The target was a bacterial ChrR-like cupin domain-containing protein.

Target sequence: MAKKQQEIHEVESIPWRPVENCPGVYEKILNYDPETGSVTRLLKYEPGTRTEEVLVHDFYEEILVLEGTLIDVRKNLVFKKGYYGYRHPGMEHGPYYSPDGMITFEIRTYECKKDKGHGEVESDDRG

Starting minibinder sequence: NNQEVTEEEFDLIKIAFSLLVDEKRANKYAKEYEKKHKNKKLLKKVLKFAKKAKEKGMDPQVVLRELNKIIESQ

Predicted structure:
């Protein structure tokens, strides 16, 4: 089973949902594969949002910064509109600070479905 | 505590970058920094730098790099 087929459609009016336990962080889930847990979403940080810890994920992740500024404080890197990234599982990133807020388009992919009993949960919703 | 970046370093980065976009928030963070860390000398250097960086329209990546030099020279 895969992400549900969807025609090209407007998403701006879809409400942002707060990410649990992540103050200042919101998401819009655009598509989801319930079998693997793979997700397509928009992620938003409000201006002044800070995350506290180095993040490590167990999925592949594509990221495109659509708006604003995202600072990886540990790596001393600034990402802004038009920046693209692709993470393999295990890549350390963050903690982040967003001075003017930011919005990203993100695709999280779990590579293998065979013998999988663990497509239920994202390891970290903050980015 | 994150062993890679200290809380004081993170707070100074927040202050500097907030100053570039929102002076009220930067002022709030600066007051919090003074209470928490009590390092007025370093704060003054950071604020002076951030103000110049804003005036010159410096690239944010360069701002971050130069800011870290100021913080580490202490």
């Amino acid at each position: 089973m895969a992400k549900k087929q969807q025609e090209i459609h407007e998403v701006e009016s879809i409400p942002w949902r707060p990410v649990e336990n992540c103050p200042g962080v919101y998401e819009k889930i655009l598509n989801y594969d319930p079998e693997t847990g793979s997700v397509t979403r928009l992620l938003k940080y409000e201006p002044g949002t800070r995350t506290e810890e180095v993040l490590v994920h167990d999925f592949y992740e594509e990221i495109l910064v659509l708006e604003g500024t995202l600072i990886d404080v540990r790596k001393n890197l600034v990402f802004k509109k038009g920046y693209y990234g692709y993470r393999h599982p295990g890549m350390e990133h963050g903690p982040y600070y967003s001075p003017d807020g930011m919005i990203t388009f993100e695709i999280r992919t779990y590579e293998c479905k065979k013998d999988k009993g663990h497509g239920e949960v994202e390891s970290d919703d903050r980015g | 505590n994150n062993q890679e970046v200290t809380e004081e370093e993170f707070d100074l980065i927040k202050i500097a970058f907030s100053l570039l976009v929102d002076e009220k928030r930067a002022n709030k963070y600066a007051k919090e920094y003074e209470k928490k860390h009590k390092n007025k000398k370093l704060l003054k250097k950071v604020l002076k730098f951030a103000k110049k960086a804003k005036e010159k329209g410096m690239d944010p990546q360069v701002v971050l790099r130069e800011l870290n030099k100021i913080i580490e020279s202490q």

All structures here were modeled, and the effects on binding are estimates that no experiment has tested.

## Mutant 1: Phe17Asp

Phe17, in the binder's first helix, lay against the target's Ile71 and Pro99. Compared with the starting design, Phe17Asp produced looser predicted binding. The mutant could not be placed reliably on the target, probably because a short, charged side chain suited this nonpolar patch poorly. The starting sequence remained the working design.

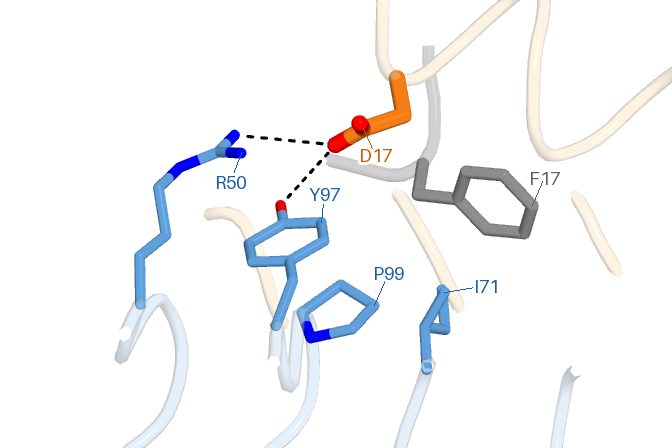
Phe17Asp, with the old side chain in gray, the new in orange, and target Arg50, Ile71, Tyr97 and Pro99 in blue. In every panel, a dashed line is a polar contact in that particular model; the text follows the consensus of the predictions, so the two can differ.

## Mutant 2: Arg65Asn

Arg65, in the binder's fourth helix, had no lasting contact with the target. The computed verdict on Arg65Asn was improved binding. Asn65 formed a hydrogen bond to the target's Asn76, suggesting that a short amide fitted where the long, flexible arginine had not settled. This mutant became the working design.

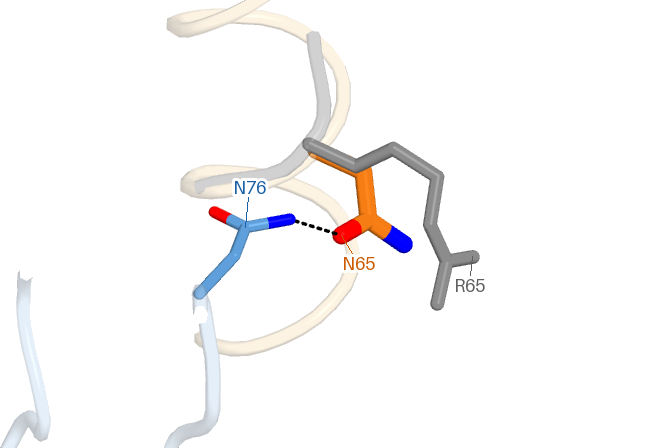
Arg65Asn beside target Asn76.

## Mutant 3: Phe10Val and Arg25Trp

Phe10, in the first helix, rested on the target's Arg50, Val73, Pro95 and Tyr97. Arg25, in the second, touched target Gly48 and hydrogen-bonded to the backbone of Pro99. With Phe10Val and Arg25Trp, predicted affinity was far lower than the working design's. No dependable bound arrangement emerged. Losing the phenyl ring, the hydrogen bond or both could have been responsible.

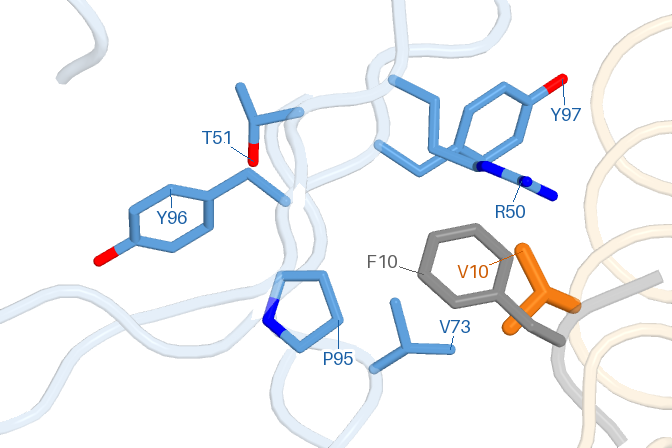
Phe10Val among target Arg50, Val73, Pro95 and Tyr97.

## Mutant 4: Leu19Ile

Leu19, in the first helix, did not consistently touch the target. Per the model, binding after Leu19Ile moved neither up nor down appreciably. Isoleucine also stayed out of the interface, which likely explained the indifference, and leucine was kept.

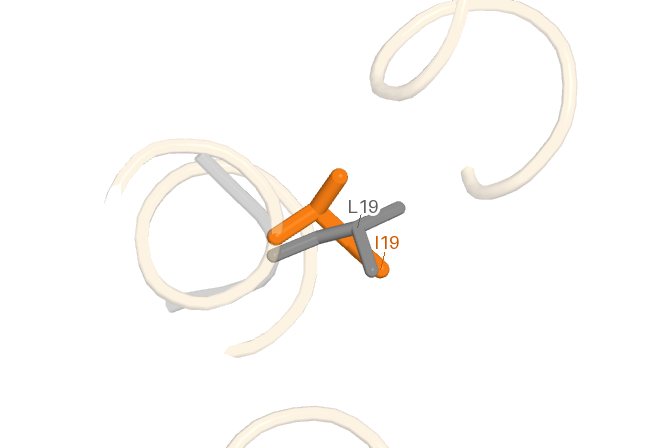
Leu19Ile, with no target residue near enough to show.

## Mutant 5: Glu7Asp and Phe17Leu

The binder's first helix was altered by Glu7Asp and Phe17Leu. Glu7 had formed a salt bridge with target Arg50, while Phe17 covered target Ile71 and Pro99. The predicted grip was greatly loosened, and the binder's placement became uncertain. A shorter acid may have reached poorly, or leucine may have been a poor substitute for a flat ring.

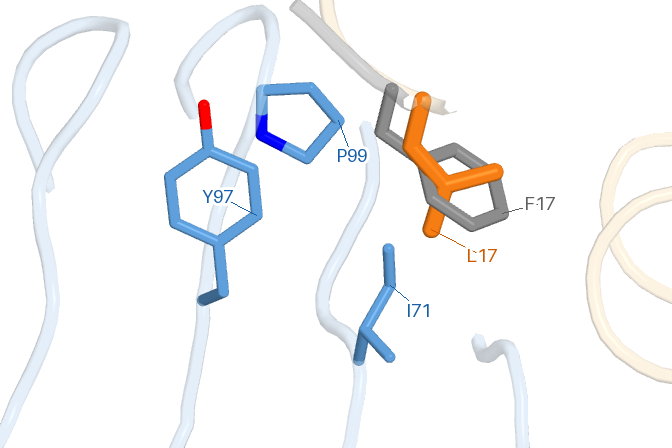
Phe17Leu near target Ile71, Tyr97 and Pro99.

## Mutant 6: Glu7Met and Lys14Val

In the first helix, Glu7 paired with target Arg50, whereas Lys14 leaned on target Tyr97 and held its positive charge near that same arginine. When Glu7Met and Lys14Val were modeled, the complex was greatly stabilized, and both joined the working design.

Met7 only grazed target Arg50 and Glu52, while Val14 nestled against Arg50 and Tyr97. Target Tyr97 also gained contact with binder Phe17 and a hydrogen bond from binder Arg25, but lost contact with binder Phe10. Relief of charge repulsion plausibly outweighed the lost salt bridge, although neither mutation was tested alone.

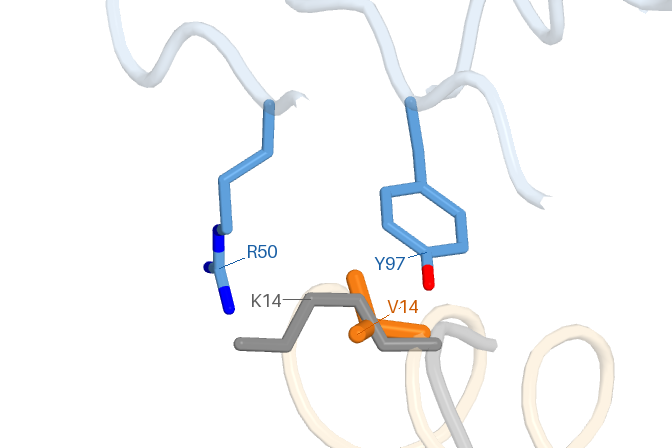
Lys14Val with target Arg50 and Tyr97.

## Mutant 7: Phe10Lys

Binder Phe10 now sat against the target's Arg50, Val73 and Pro95. Compared with the working design, Phe10Lys produced looser modeled binding. Lysine still reached Val73 and Pro95 but no longer Arg50. An aromatic face can lie favorably against arginine, so substituting a like charge probably cost that interaction.

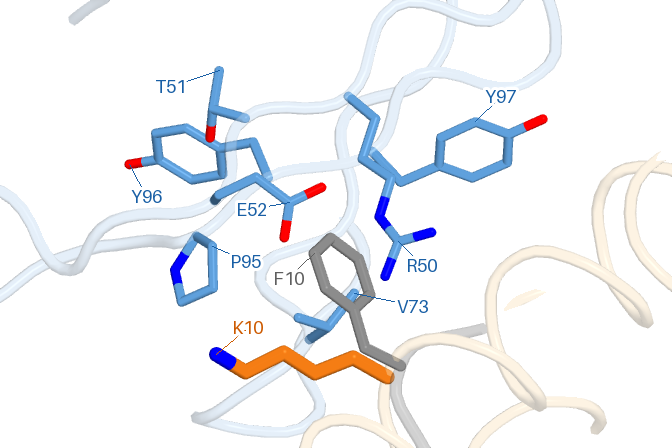
Phe10Lys among target Arg50, Val73, Pro95 and their neighbors.

## Mutant 8: Glu4Pro

Glu4, in the binder's opening loop, only brushed target Arg74. The verdict on Glu4Pro was essentially steady predicted binding. Proline made no persistent contact, and binder Phe10 picked up target Tyr96. The glutamate apparently contributed little, and the mutation was not retained.

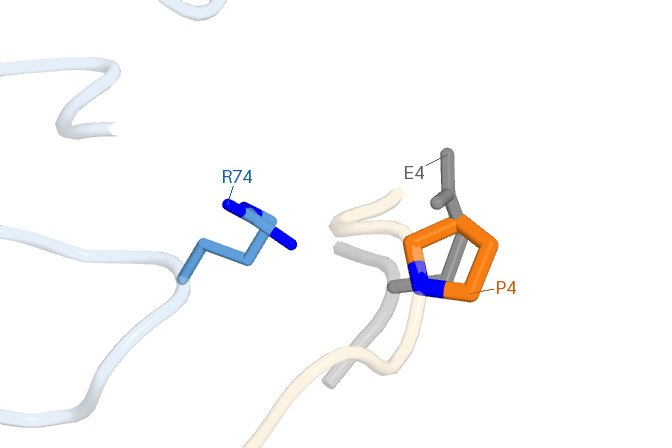
Glu4Pro near target Arg74.

## Mutant 9: Pro60Asn and Leu64Ser

In the fourth helix, Pro60 touched target Val78, and Leu64 lay across the target's strand residues Ile71, Asn76, Leu77 and Val78. With Pro60Asn and Leu64Ser, computed affinity was similar to the working design's. Asn60 still touched Val78, while Ser64 hydrogen-bonded to Asn76, perhaps offsetting the lost nonpolar contact. Neither was carried forward.

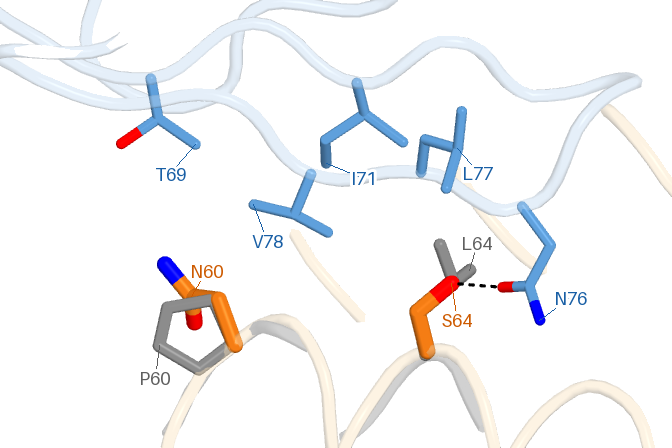
Pro60Asn and Leu64Ser facing target Ile71, Asn76, Leu77 and Val78.

## Mutant 10: Val14Ala

Binder Val14 contacted the target's Arg50 and Tyr97. In the model, Val14Ala moved binding little in either direction. Alanine kept only Tyr97, but binder Met7 settled against target Glu52, and binder Phe10 against target Tyr96 and Tyr97. This suggested that being uncharged mattered more here than valine's exact shape. Valine stayed.

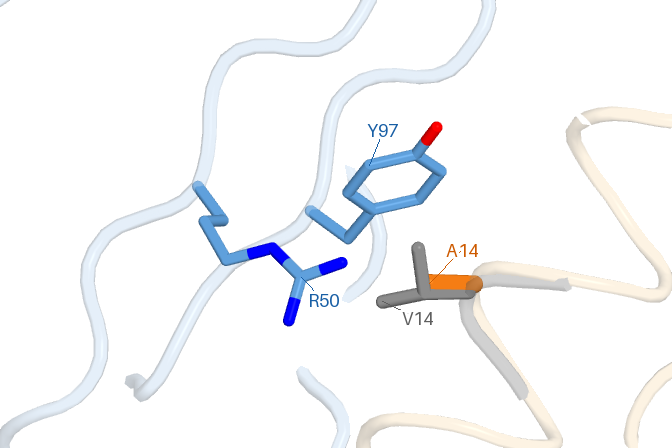
Val14Ala beside target Arg50 and Tyr97.

## Mutant 11: Asn68Ser

The fourth helix was altered by Asn68Ser, at a residue hydrogen-bonded to target Asn76. The binder's predicted grip stayed much as it was, probably because serine's hydroxyl preserved that bond. Elsewhere, binder Phe10 gained target Tyr96, and binder Val14 lost target Arg50. The working design kept asparagine.

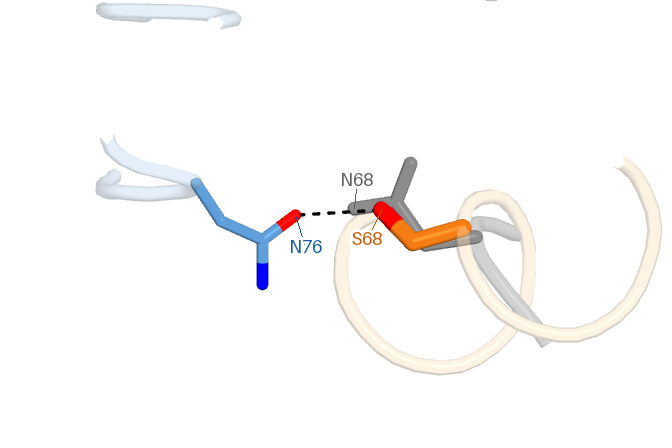
Asn68Ser next to target Asn76.

## Mutant 12: Glu4Arg

Glu4Arg reversed the charge of the binder loop residue that skimmed target Arg74. When it was modeled, the complex was largely unaffected. The new arginine found no regular partner and presumably could avoid repulsion by turning toward solvent. It was not adopted.

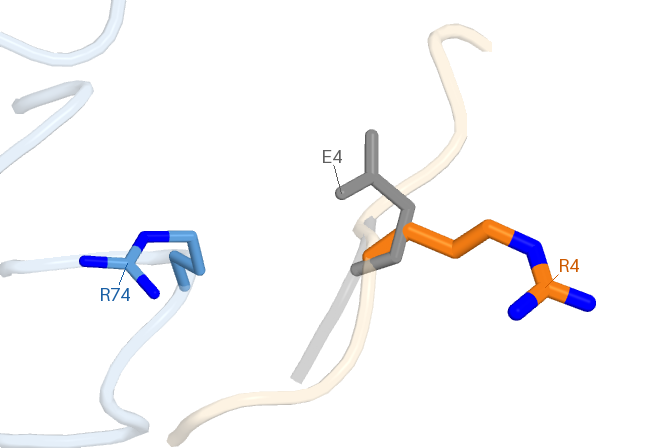
Glu4Arg near target Arg74.

## Mutant 13: Arg25Glu

Binder Arg25 touched the target's Gly48 and hydrogen-bonded to its Tyr97 and Pro99 backbone. Against the working design, Arg25Glu produced looser predicted binding. Glutamate held no stable contact, and binder Ser18 lost its bond to Tyr97, although binder Val21 gained target Asp100. A shorter side chain unable to donate hydrogen bonds was the likely problem.

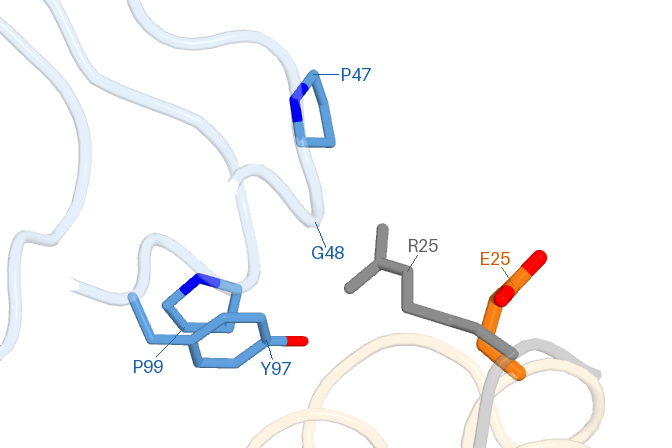
Arg25Glu with target Pro47, Gly48, Tyr97 and Pro99.

## Mutant 14: Gln3Glu and Leu64Glu

Gln3, in the opening loop, scarcely reached target Arg74, while binder Leu64 covered target Ile71, Asn76, Leu77 and Val78. The modeled verdict on Gln3Glu with Leu64Glu was worsened binding. Glu3 remained marginal, Glu64 kept only Asn76 and Val78, and binder Asn65 lost its hydrogen bond. Charge on this largely nonpolar patch seemed the likelier cause, though it was not isolated.

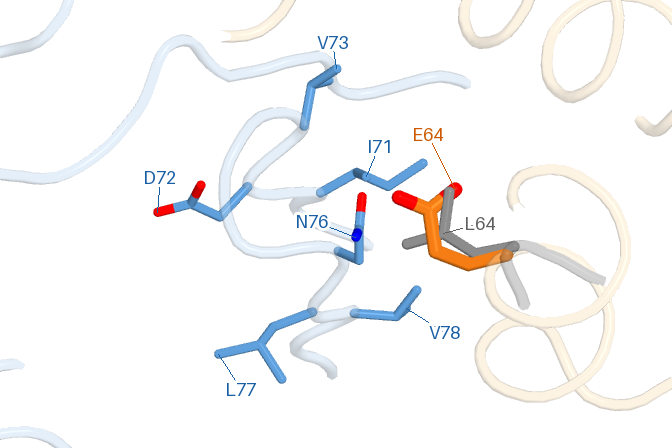
Leu64Glu facing target Ile71, Asp72, Asn76, Leu77 and Val78.

## Mutant 15: Phe17His

Binder Phe17 lay on the target's Ile71, Tyr97 and Pro99. For Phe17His, expected affinity was similar to the working design's. Histidine lost Tyr97 but held Ile71 and Pro99, suggesting that another flat ring could serve even if more polar. Phenylalanine was retained.

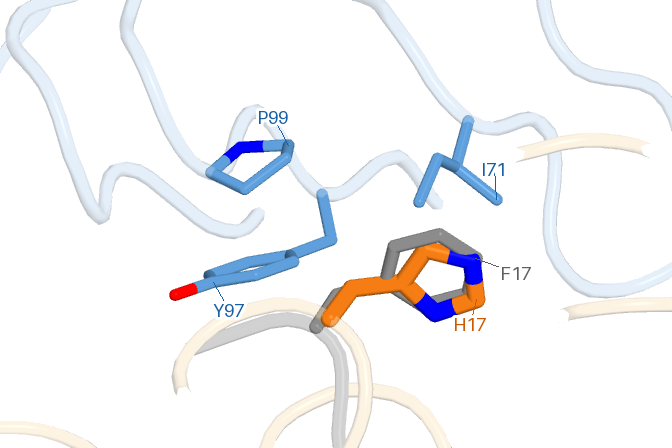
Phe17His against target Ile71, Tyr97 and Pro99.

## Mutant 16: Val5Ser and Gln61Trp

Val5, in the opening loop, rested on target Val73 and Arg74. Gln61, in the fourth helix, touched target Val78 and hydrogen-bonded to the backbone of Asn76 and Val78. Per the model, binding after Val5Ser and Gln61Trp moved sharply downward.

Ser5 disengaged. Trp61 lay against target Leu77 and Val78 and bonded to Tyr83 and the Val78 backbone, but target Asn76 lost its bonds from binder positions 61 and 65. The new contacts apparently could not repay the combined losses.

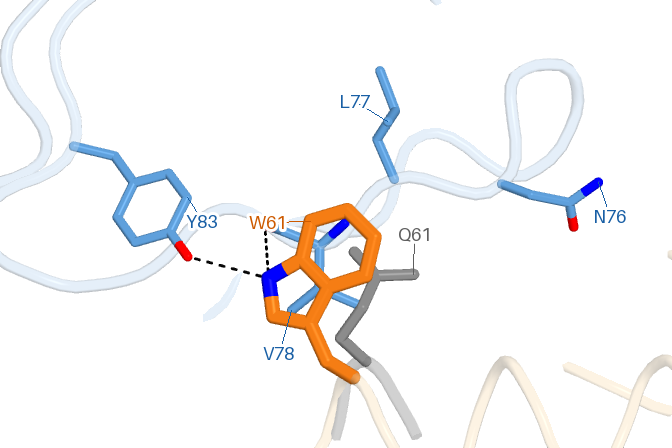
Gln61Trp with target Asn76, Leu77, Val78 and Tyr83.

## Mutant 17: Glu4Met and Phe17Ile

The binder was altered by Glu4Met, at the fringe of target Arg74, and Phe17Ile, over target Ile71, Tyr97 and Pro99. Its computed grip was greatly loosened. Met4 made no lasting contact and Ile17 kept the ring's partners, but binder Val14 lost target Arg50, and binder Leu64 lost target Val78. Since position 4 had tolerated other mutations, suspicion fell on the branched isoleucine, which may have shifted the binder's seating.

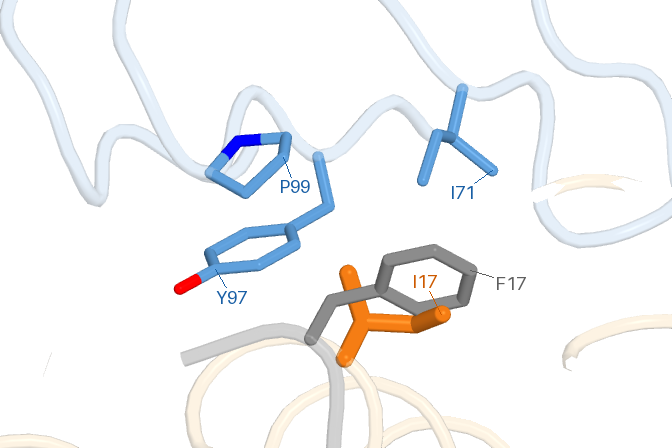
Phe17Ile against target Ile71, Tyr97 and Pro99.

## Mutant 18: Glu4Thr and Ser18Thr

Binder Glu4 lightly touched target Arg74, and Ser18, in the first helix, hydrogen-bonded to target Tyr97. When Glu4Thr and Ser18Thr were modeled, the complex was about as stable as before. Thr4 had no consistent partner, while Thr18 preserved the bond, which may have sufficed even though binder Val5, Phe17 and Arg25 lost target Val73, Tyr97 and Gly48, respectively. Neither mutation was kept.

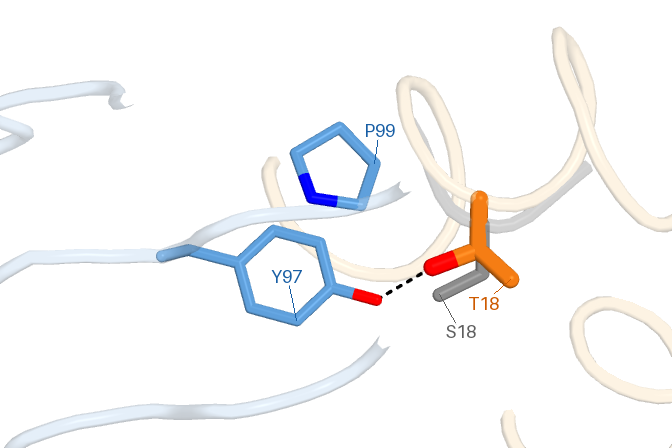
Ser18Thr beside target Tyr97 and Pro99.

## Mutant 19: Val5Ile

Binder Val5 touched the target's Val73 and Arg74. Compared with the working design, Val5Ile produced roughly equivalent predicted binding. Isoleucine held only Val73, but that nonpolar contact seemed enough. Valine stayed.

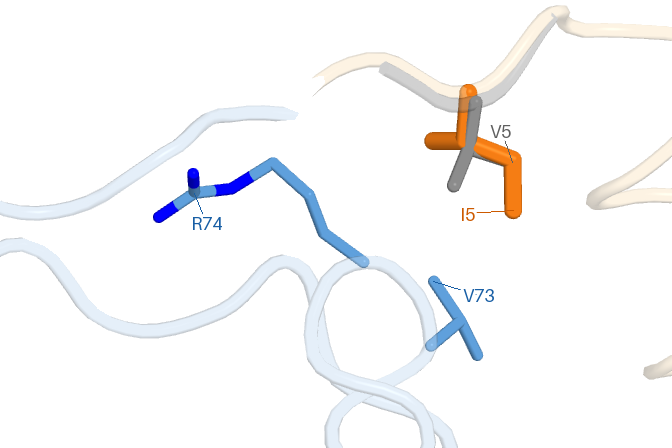
Val5Ile near target Val73 and Arg74.

## What the target wanted

The best design carried Glu7Met, Lys14Val and Arg65Asn, and was predicted to bind far better than the start.

Final sequence: NNQEVTMEEFDLIVIAFSLLVDEKRANKYAKEYEKKHKNKKLLKKVLKFAKKAKEKGMDPQVVLNELNKIIESQ

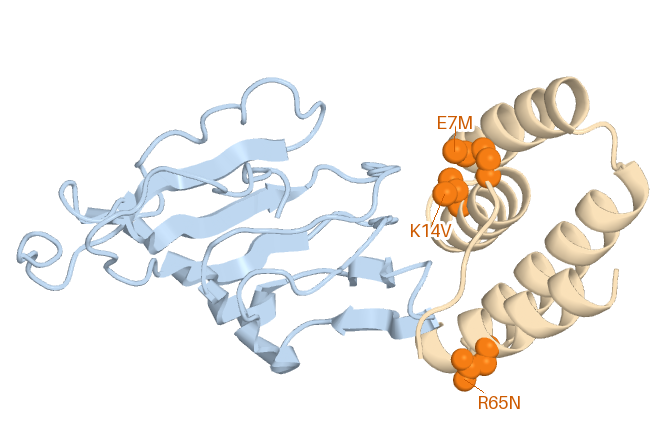
The final complex, with the target in pale blue, the binder in pale orange and the mutated side chains as orange spheres.

Along the binder's first helix, the predictions favored flat rings: phenylalanine at position 10 against target Arg50, Val73 and Pro95, and phenylalanine or histidine at 17 over target Ile71 and Pro99. Near Arg50 they favored a small, uncharged residue at 14, alongside Met7, while binder Asp11 supplied a salt bridge. Serine or threonine at 18 offered a hydroxyl to target Tyr97, and arginine at 25 bonded to that tyrosine and the Pro99 backbone.

Along the fourth helix, they favored neutral hydrogen-bonding side chains around target Asn76: Gln61, Asn65, and asparagine or serine at 68. Binder Leu64 and the loop's Val5 added nonpolar contact, although Ser64 paired with Asn60 was tolerated, as was Ile5. The salt bridge from binder Asp59 to target Lys80 went untested, and positions 4 and 19 appeared permissive.

The predictions disfavored lysine at 10 and acids at 17 or 25. Less certainly, because the mutations came in pairs, they also argued against lysine at 14, branched aliphatic replacements for either ring, tryptophan at 61 with serine at 5, and an acid at 64.